# Stepwise substitutions in a minibinder against a Focal_AT domain-containing protein

The target was a Focal_AT domain-containing protein from Strongyloidea, possibly just one domain of it.

Target sequence: MIPQTGESYDKAIAQLKSQYQEPIRIITQMIKKLKSMKQCPNDYRSLRNNLNDIQAMLATLEKQGEIVNTTNMRTMVLETFSKEIQDEMAKKEFDSGSLWSMTNLLDNLSTAIRRKEHVDNRRDPVQGEPQIFSINVTVVSNL

Starting binder: SADEDEERLRELKAWLADLKELKQFKLAALGSATPEQRRRLEEAIEMIEAVRPAVIREYRRRRRQ

A model of the two together, with the target as the first chain:
């Protein structure tokens, strides 16, 4: 007697695991994380860190073959940002006259965050400013 | 071993939960899909539906052991 049932099925399930389980687990974990992320604070550093995290997560999803440029995904991404940024993105998208791709959304988020850094540095010039070595030169004014 | 069998059952249940969640996520994406996105989403949903019965059968088989 040569039983084939349990052993043949275990081999088939192992093939399914090797082909599908790891990518599905990675994708599902990223989606769960996106859904669970709280709205980040509206300061420059929090917004920049959040954008970096989002871009890394989207890169991971794209590596696994997931379609990221969907309305559902863009909504989940946008909802992780401060309400102020969300309102700004909604206004910019409306003014653009077209529906944004994920790339457009991320570019506009990056621009808004850089603008926020500029504004914050004017109020608090120590915040987020890199140390730059400079050679003092004679200041020429009105000449 | 009994510990290994319990771990495999937990793994299969987690896999079934992941398949269900991923299917729901892809179904939600269909509402705004372009024709190309729709084709890819439908292919992914078909794959999930093809894999899911095999995982259910394995879960039931191990549970009876």
């Amino acid at each position: 007697m040569i039983p084939q049932t349990g052993e043949s099925y275990d081999k088939a399930i192992a093939q399914l695991k090797s082909q599908y389980q790891e990518p599905i687990r990675i994708i599902t974990q990223m989606i769960k994380k996106l859904k669970s992320m709280k709205q980040c604070p509206n300061d420059y550093r929090s917004l920049r860190n959040n954008l970096n995290d989002i871009q890394a997560m989207l890169a991971t999803l794209e590596k696994q073959g997931e379609i990221v440029n969907t309305t559902n995904m863009r909504t989940m991404v946008l909802e992780t940002f401060s309400k102020e940024i969300q309102d700004e993105m909604a206004k910019k998208e409306f003014d653009s006259g077209s529906l944004w791709s994920m790339t457009n959304l991320l570019d506009n988020l990056s621009t808004a965050i850089r603008r926020k850094e500029h504004v914050d540095n004017r109020r608090d010039p120590v915040q987020g400013e890199p140390q730059i070595f400079s050679i003092n030169v004679t200041v020429v004014s009105n000449l | 071993s009994a510990d290994e069998d319990e771990e495999r059952l937990r793994e299969l249940k987690a896999w079934l939960a992941d398949l269900k969640e991923l299917k729901q996520f892809k179904l939600a994406a269909l509402g705004s899909a372009t024709p190309e996105q729709r084709r890819r989403l439908e292919e992914a949903i078909e794959m999930i539906e093809a894999v899911r019965p095999a995982v259910i059968r394995e879960y039931r088989r191990r549970r009876r052991q």

Every structure described here, and every gain, loss or lack of change, was estimated by computation rather than measured.

## Step 1: L19F/Q37D/V55I

L19F/Q37D/V55I performed about as well as the starting design in silico. On the binder's first helix, F19 packed against target I24, which leucine had only grazed. On the second, D37 still rested on target I67 but lacked glutamine's hydrogen bond to the backbone of target N69. Target I13 lost its contacts with binder positions 55 and 15. Gains and losses may have cancelled, and the starting design remained the running best.

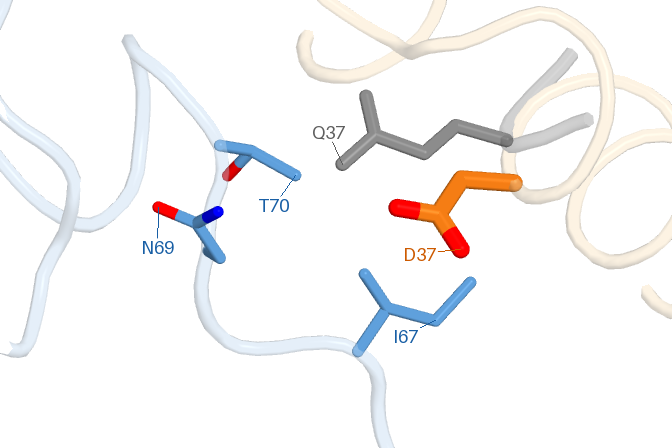
Q37D near target I67, N69 and T70, with the old side chain in gray, the new one in orange and target residues in blue. Here and below, any dashes link polar atoms that lie close in one sampled model; the text follows the consensus of the predictions, so the two can differ.

## Step 2: F25H/K26W/Q37R

F25H/K26W/Q37R was predicted to impair binding severely, and no reliable complex emerged. In the starting design, F25 on the first helix lay against target I31, M73 and M76, while K26 formed a salt bridge with target E66. Histidine is a polar replacement for a ring among greasy side chains, and tryptophan cannot supply lysine's charge. Either could have mattered, as could losing Q37's hydrogen bond to the target.

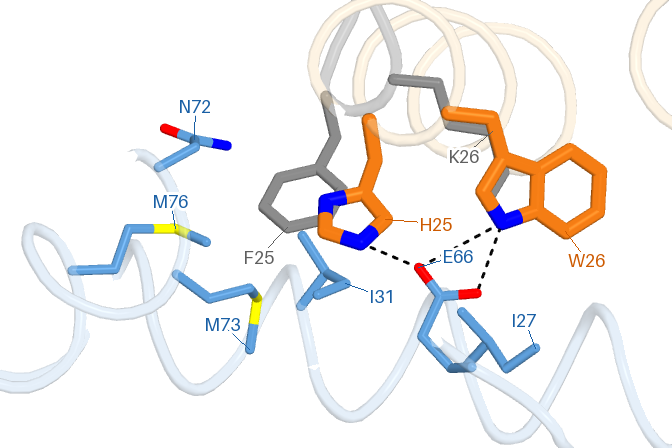
F25H and K26W with target I27, I31, E66, N72, M73 and M76.

## Step 3: F25I/K26I/Q37H

F25I/K26I/Q37H was also a far poorer predicted binder than the running best, and its placement was uncertain. Isoleucine kept position 25 hydrophobic, but its short, branched side chain may not reach across the target's methionines. I26 offered target E66 no polar partner, and Q37 changed too, so no single cause could be identified.

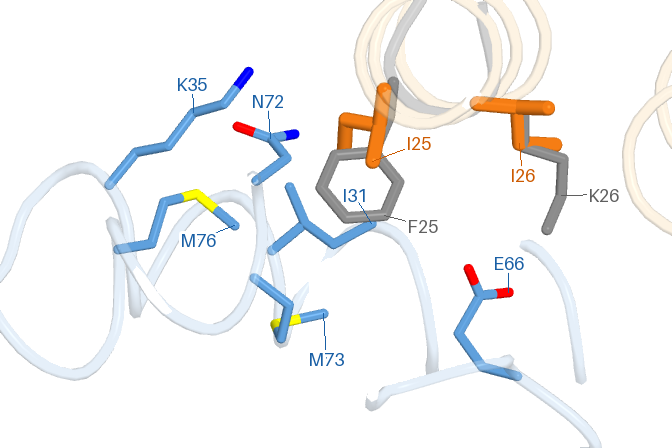
F25I and K26I laid onto the earlier design's pose, with target I31, K35, E66, N72, M73 and M76.

## Step 4: V51L/E58K

V51L/E58K underperformed the running best in silico. On the second helix, V51 had touched target L16 and Y20, but leucine kept only L16. E58 had sat near the like-charged target D10, so lysine might seem a natural fit. Yet K58 made no lasting contact and gave up glutamate's packing on target I13. Binder A54 picked up I13, while W15 lost both I13 and L16. Reduced packing probably outweighed any relief of repulsion.

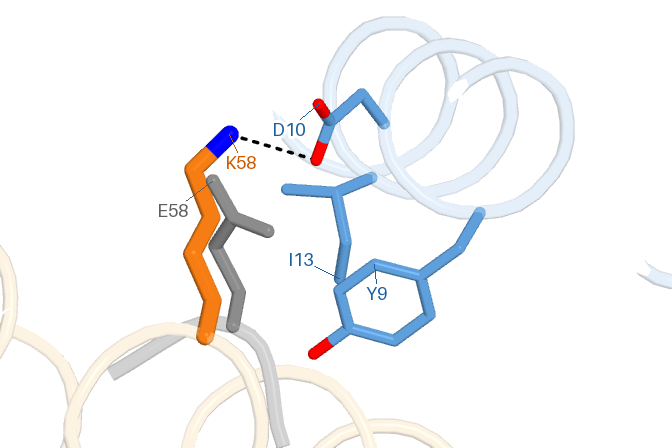
E58K with target Y9, D10 and I13.

## Step 5: E21A/F25R/K26L

E21A/F25R/K26L was expected to hurt binding badly and gave no dependable structure. Alanine removed most of the side chain that had lain against target T28 and K32, arginine brought a charge to F25's hydrophobic site, and leucine could not pair with target E66. Together, these plausibly undermined much of the first helix's contact surface.

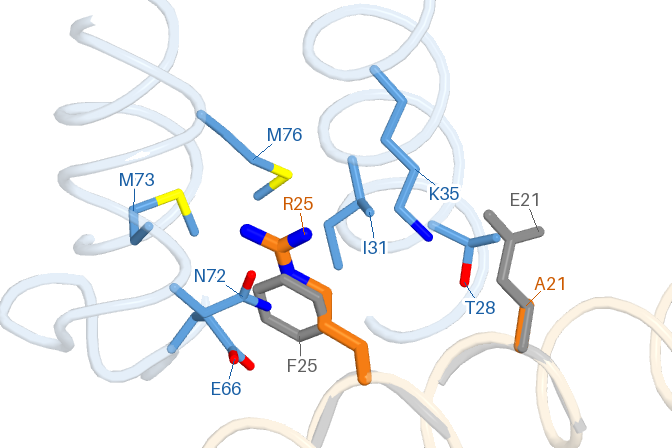
F25R and E21A laid onto the earlier design's pose, with target T28, I31, K35, E66, N72, M73 and M76.

## Step 6: Q37K/E58L

With Q37K/E58L, the design was expected to be a much weaker binder, and it could not be placed with confidence. Q37 had engaged the target loop at I67 and N69, while E58, far along the same helix, had touched target I13. Leucine should suit such a hydrophobic neighbor, and step 1 had tolerated losing the N69 hydrogen bond, so the old contacts did not explain so large a drop.

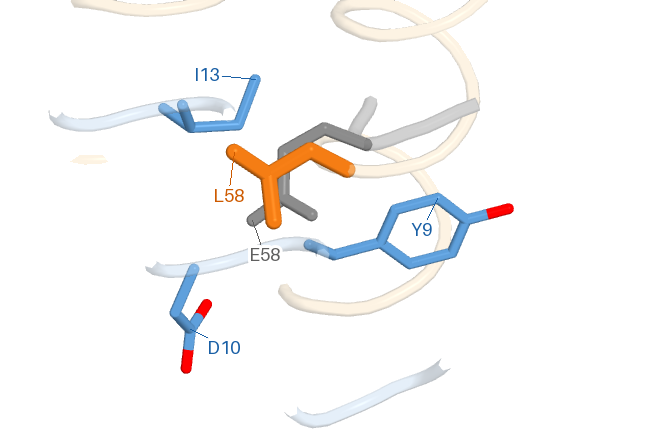
E58L with target Y9, D10 and I13.

## Step 7: W15Q/K26H/M47I

W15Q/K26H/M47I outperformed the starting design in silico and became the running best. W15 had spread across target I13, L16, K17 and Q21, whereas the smaller glutamine hydrogen-bonded to Q21. H26 replaced the salt bridge to target E66 with a hydrogen bond and packing. I47, like methionine, lay against target Y20.

The binder also shifted, bringing its L19, L22 and F25 against target I24, I27 and K35, respectively. Removing the bulky tryptophan may have let the first helix settle more closely, although the three substitutions were not tested separately.

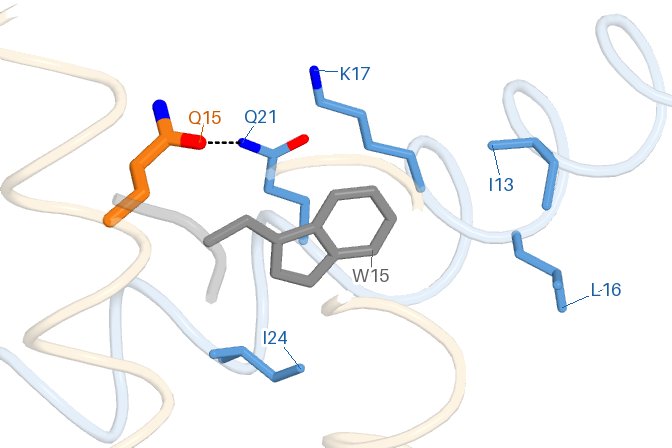
W15Q with target I13, L16, K17, Q21 and I24.

## Step 8: E46A/P53A/V55A

E46A/P53A/V55A was predicted to improve binding further and was carried forward as the running best. None of these second-helix positions held a steady target contact before or after. Alanine favors helices, whereas proline interrupts their backbone hydrogen bonding, so a more regular helix is one possible explanation.

Elsewhere, binder D18 gained packing on target K32, and binder R57 on target Y9. The Q15 hydrogen bond and the recent packing by L19 and L22 were lost, so the contacts alone did not account for the gain.

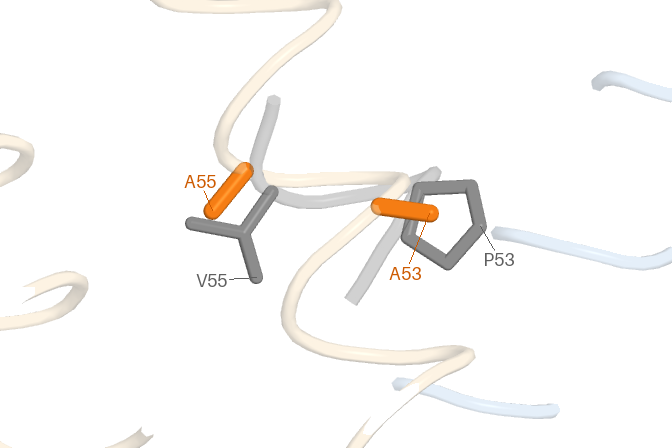
V55A and P53A, with no target residue close enough to be drawn.

## Step 9: L22Q/F25Y/I47S

L22Q/F25Y/I47S underperformed the running best by a wide margin in silico, leaving the binding mode unresolved. L22 had lightly touched target I24, I27, T28 and I31. F25 had packed among target I31, K35, N72, M73 and M76, its backbone hydrogen-bonding to N72, and I47 had lain on target Y20. Every substitution added polarity at a largely nonpolar contact, where shedding water could be costly.

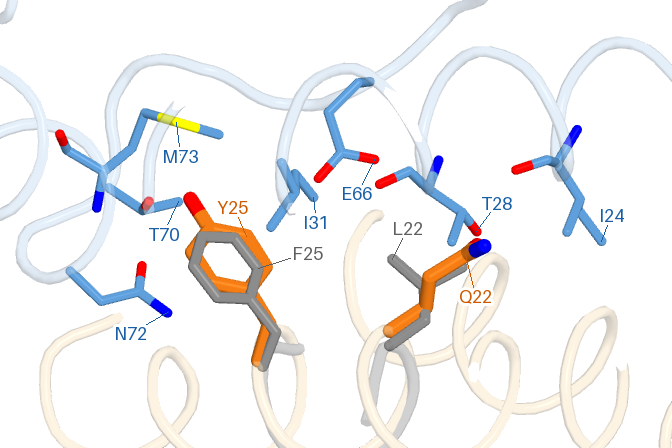
F25Y and L22Q laid onto the earlier design's pose, with target I24, T28, I31, E66, T70, N72 and M73.

## Step 10: V51Y/E58I

V51Y/E58I was a poorer predicted binder than the running best. Tyrosine kept valine's contacts with target L16 and I24 and reached target K17 and Q21 as well. However, E58 had by now formed a salt bridge with K17, and isoleucine merely brushed target I13. Binder A50 also lost target L16, and binder R57 its salt bridge with target D10. The extra aromatic surface apparently did not make up for these losses.

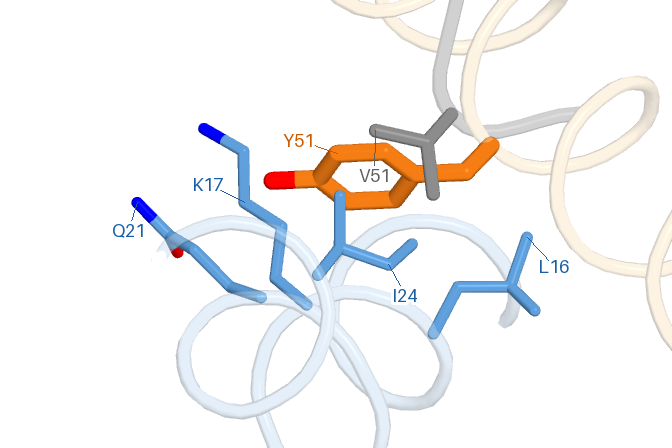
V51Y with target L16, K17, Q21 and I24.

## Step 11: I48M/E58D

I48M/E58D was expected to hurt binding, although the local contacts hardly changed. Methionine grazed target I24 as isoleucine had, and aspartate kept the salt bridge with target K17. Binder L22 gained target I27, but A50 lost target L16 and R40 lost its hydrogen bond to the backbone of target G65. The shorter acid or the more flexible methionine may have nudged the second helix.

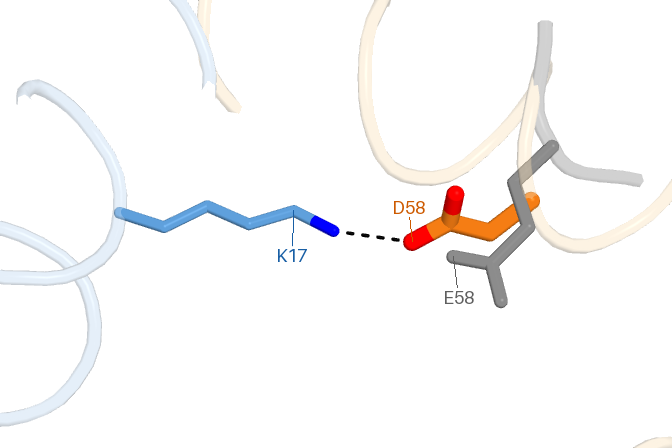
E58D with target K17.

## Step 12: L22F/R40E/I48V

L22F/R40E/I48V was expected to be a far weaker binder than the running best. F22 packed on target I24 and I27, and V48 on I24, where their predecessors had made only light contact. E40 stayed on target I67 but lost arginine's hydrogen bond to target G65, and brought a negative charge toward the loop bearing target E66.

Binder E21 and I47 gained packing on target K32 and L16, respectively, but D18 lost its packing on K32, and F25 lost target K35 and its backbone bond to target N72. The larger ring at 22 may have displaced its neighbors, though the charge reversal could equally have been responsible.

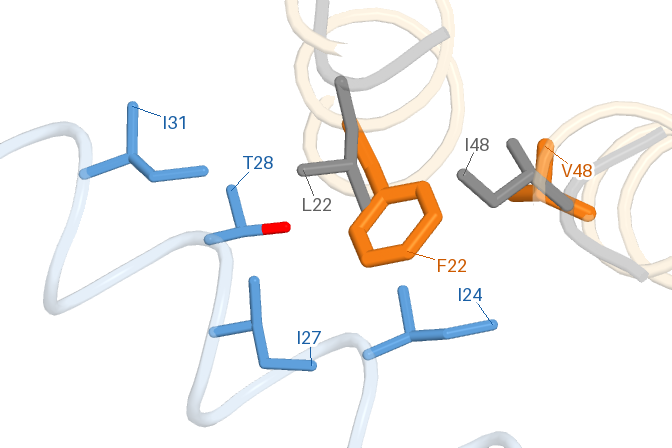
L22F and I48V with target I24, I27, T28 and I31.

## Step 13: L22K/I47R/R57M

L22K/I47R/R57M was predicted to impair binding sharply and yielded no trustworthy complex. Lysine brought a charge to the position facing target I24, I27 and I31, a likely penalty. Arginine replaced the isoleucine on target Y20, and methionine could not reproduce R57's salt bridge with target D10. Their separate effects could not be told apart here.

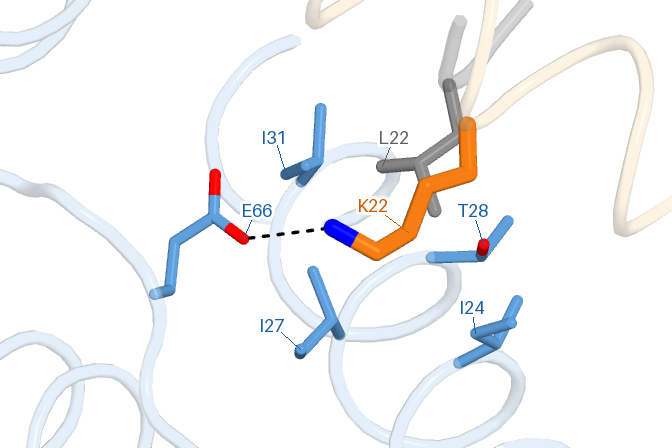
L22K with target I24, I27, T28, I31 and E66.

## Step 14: F25I/A29Q/V51W

In silico, F25I/A29Q/V51W greatly underperformed the running best, with no well-defined placement on the target. It removed the F25 ring while enlarging two small residues: A29, which had touched target T70, and V51, which had touched target L16 and I24. A gap at one site and crowding at the others would be a reasonable explanation.

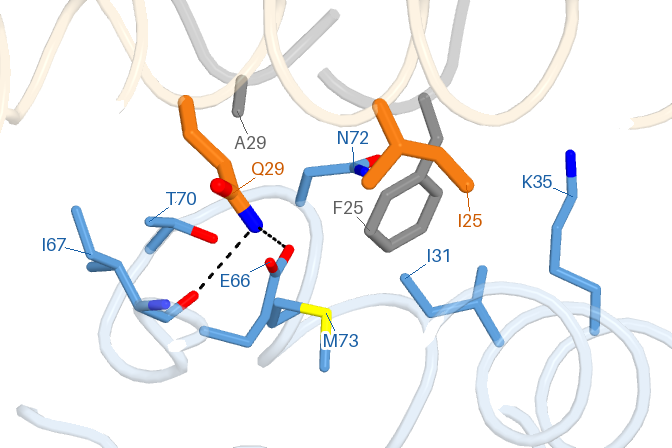
F25I and A29Q with target I31, K35, E66, I67, T70, N72 and M73.

## Step 15: D18T/Q37V

D18T/Q37V made the design a poorer predicted binder. Threonine kept the first helix's contact with target T28 but lost aspartate's packing and salt bridge with target K32. Valine only skimmed target I67, N69 and T70, and its side chain could not replace Q37's hydrogen bond. Binder R40 also released target G65. New packing between binder L19 and target I24 seemingly did not offset these polar losses.

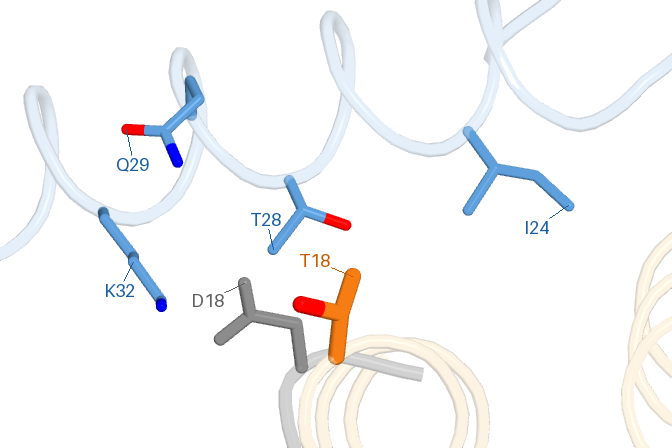
D18T with target I24, T28, Q29 and K32.

## Step 16: L22D/H26L/A50S

L22D/H26L/A50S was expected to hurt binding greatly, and its position on the target was left in doubt. Aspartate put a charge opposite the target isoleucines near position 22, leucine removed H26's hydrogen bond to target E66, and serine added a hydroxyl where A50 had touched target L16. Each was plausibly a mismatch in polarity.

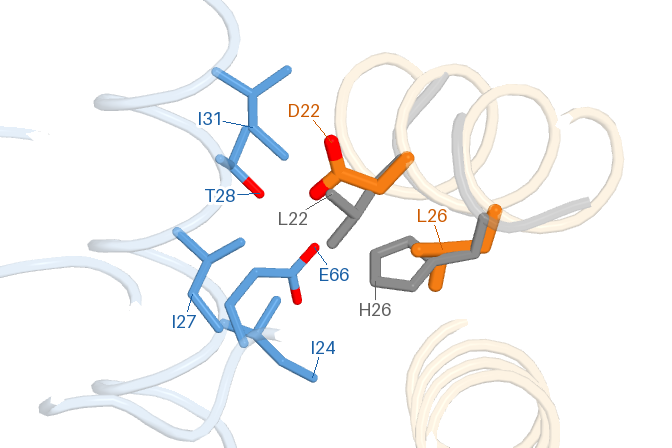
L22D and H26L laid onto the earlier design's pose, with target I24, I27, T28, I31 and E66.

## Step 17: D5I/E7R/I47R

D5I/E7R/I47R left predicted binding essentially unchanged, so the step 8 design remained the running best. Binder positions 5 and 7 had no steady target contact in either form. R47 packed on target Y20 as isoleucine had, perhaps because arginine's long side chain can lie along an aromatic ring. Binder V51 traded target L16 for Y20 and Q21, L22 gained target I27, and A54 and R57 lost some packing.

This tolerance suggested that L22K or R57M, rather than I47R, lay behind the drop in step 13.

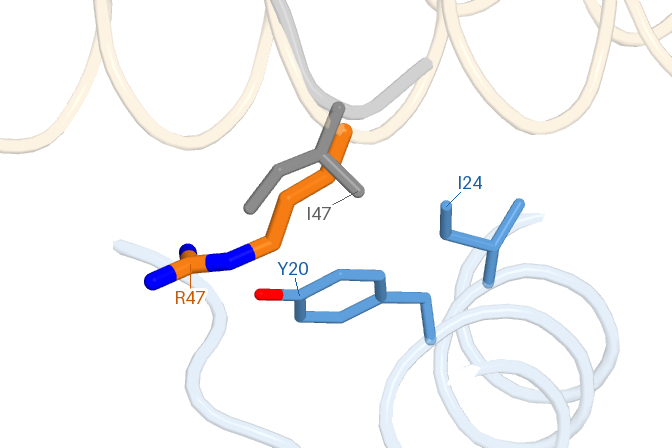
I47R with target Y20 and I24.

## Step 18: D18E/L41E

The D18E/L41E variant was expected to be a much weaker binder and produced no convincing complex. D18E preserved the charge that had paired with target K32, though with a longer reach. L41E replaced a hydrophobic contact on target I67 with an acid, close to target E66. That was the more obvious mismatch, but neither substitution was tested alone.

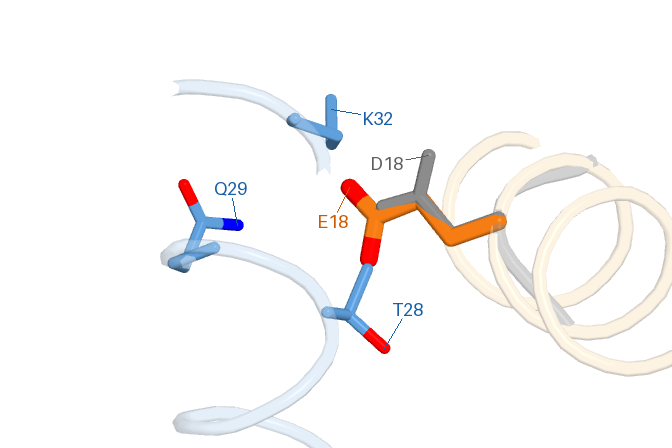
D18E laid onto the earlier design's pose, with target T28, Q29 and K32.

## Step 19: L19A/S32T

L19A/S32T outperformed the running best in silico and replaced it. Alanine, like leucine, only grazed target I24, suggesting that position 19 did not need bulk. At the end of the first helix, T32 packed on target T71, to which serine had hydrogen-bonded.

Binder Q15 gained packing on target Q21, E21 packed on target T28, and D18 formed a backbone hydrogen bond with T28. Meanwhile, D18's packing on target K32, R40's bond to target G65 and A50's contact with target L16 disappeared. A closer fit of the first helix may have outweighed those losses.

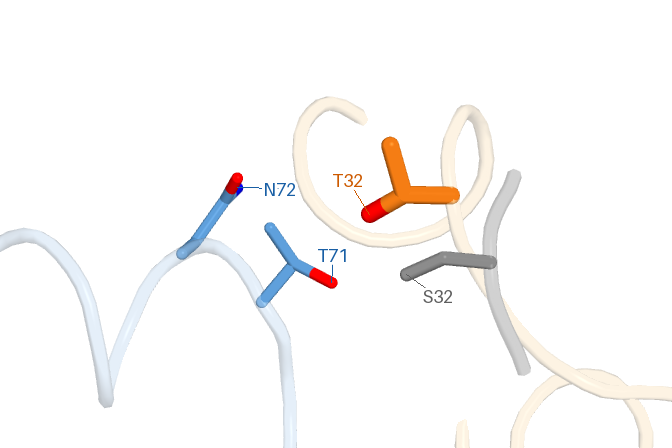
S32T with target T71 and N72.

## The final design

The best design overall carried W15Q/L19A/K26H/S32T/E46A/M47I/P53A/V55A, from steps 7, 8 and 19. It was a far better predicted binder than the starting design, and its interface was modelled with confidence.

Final binder: SADEDEERLRELKAQLADAKELKQFHLAALGTATPEQRRRLEEAIAIIEAVRAAAIREYRRRRRQ

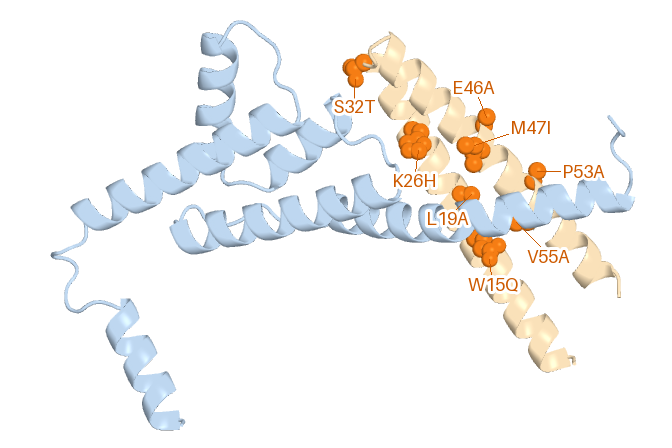
The whole final complex, with the target in pale blue, the binder in pale orange and the side chains that differ from the start as orange spheres.

## What this target wants from a binder

The predictions favored a hydrophobic core on the binder's first helix: phenylalanine at 25 against target I31, K35, M73 and M76, and leucine at 22 against target I24 and I27. Every variant that replaced either fared far worse, although each carried other substitutions too. On the second helix, they favored L41 on target I67, I48 and a compact V51 on target I24, and a side chain at 47 able to pack on target Y20, whether isoleucine or arginine.

Around that core, the favored binder residues were mostly polar: Q15 at target Q21, D18 and E21 at target T28 and K32, H26 at target E66, and T32 at target T71. Q37 and R40 met the target loop at N69 and I67, while R57 and E58 met target Y9 and K17. Alanine suited binder positions 19, 46, 53 and 55, which had little or no target contact.

The predictions argued against polar or charged residues at binder positions 22, 25 and 41, nonpolar ones at 26, larger ones at 51, and an acid at 40. Added bulk was no guarantee of improvement, as the best design had given up a tryptophan that touched a broad stretch of the target.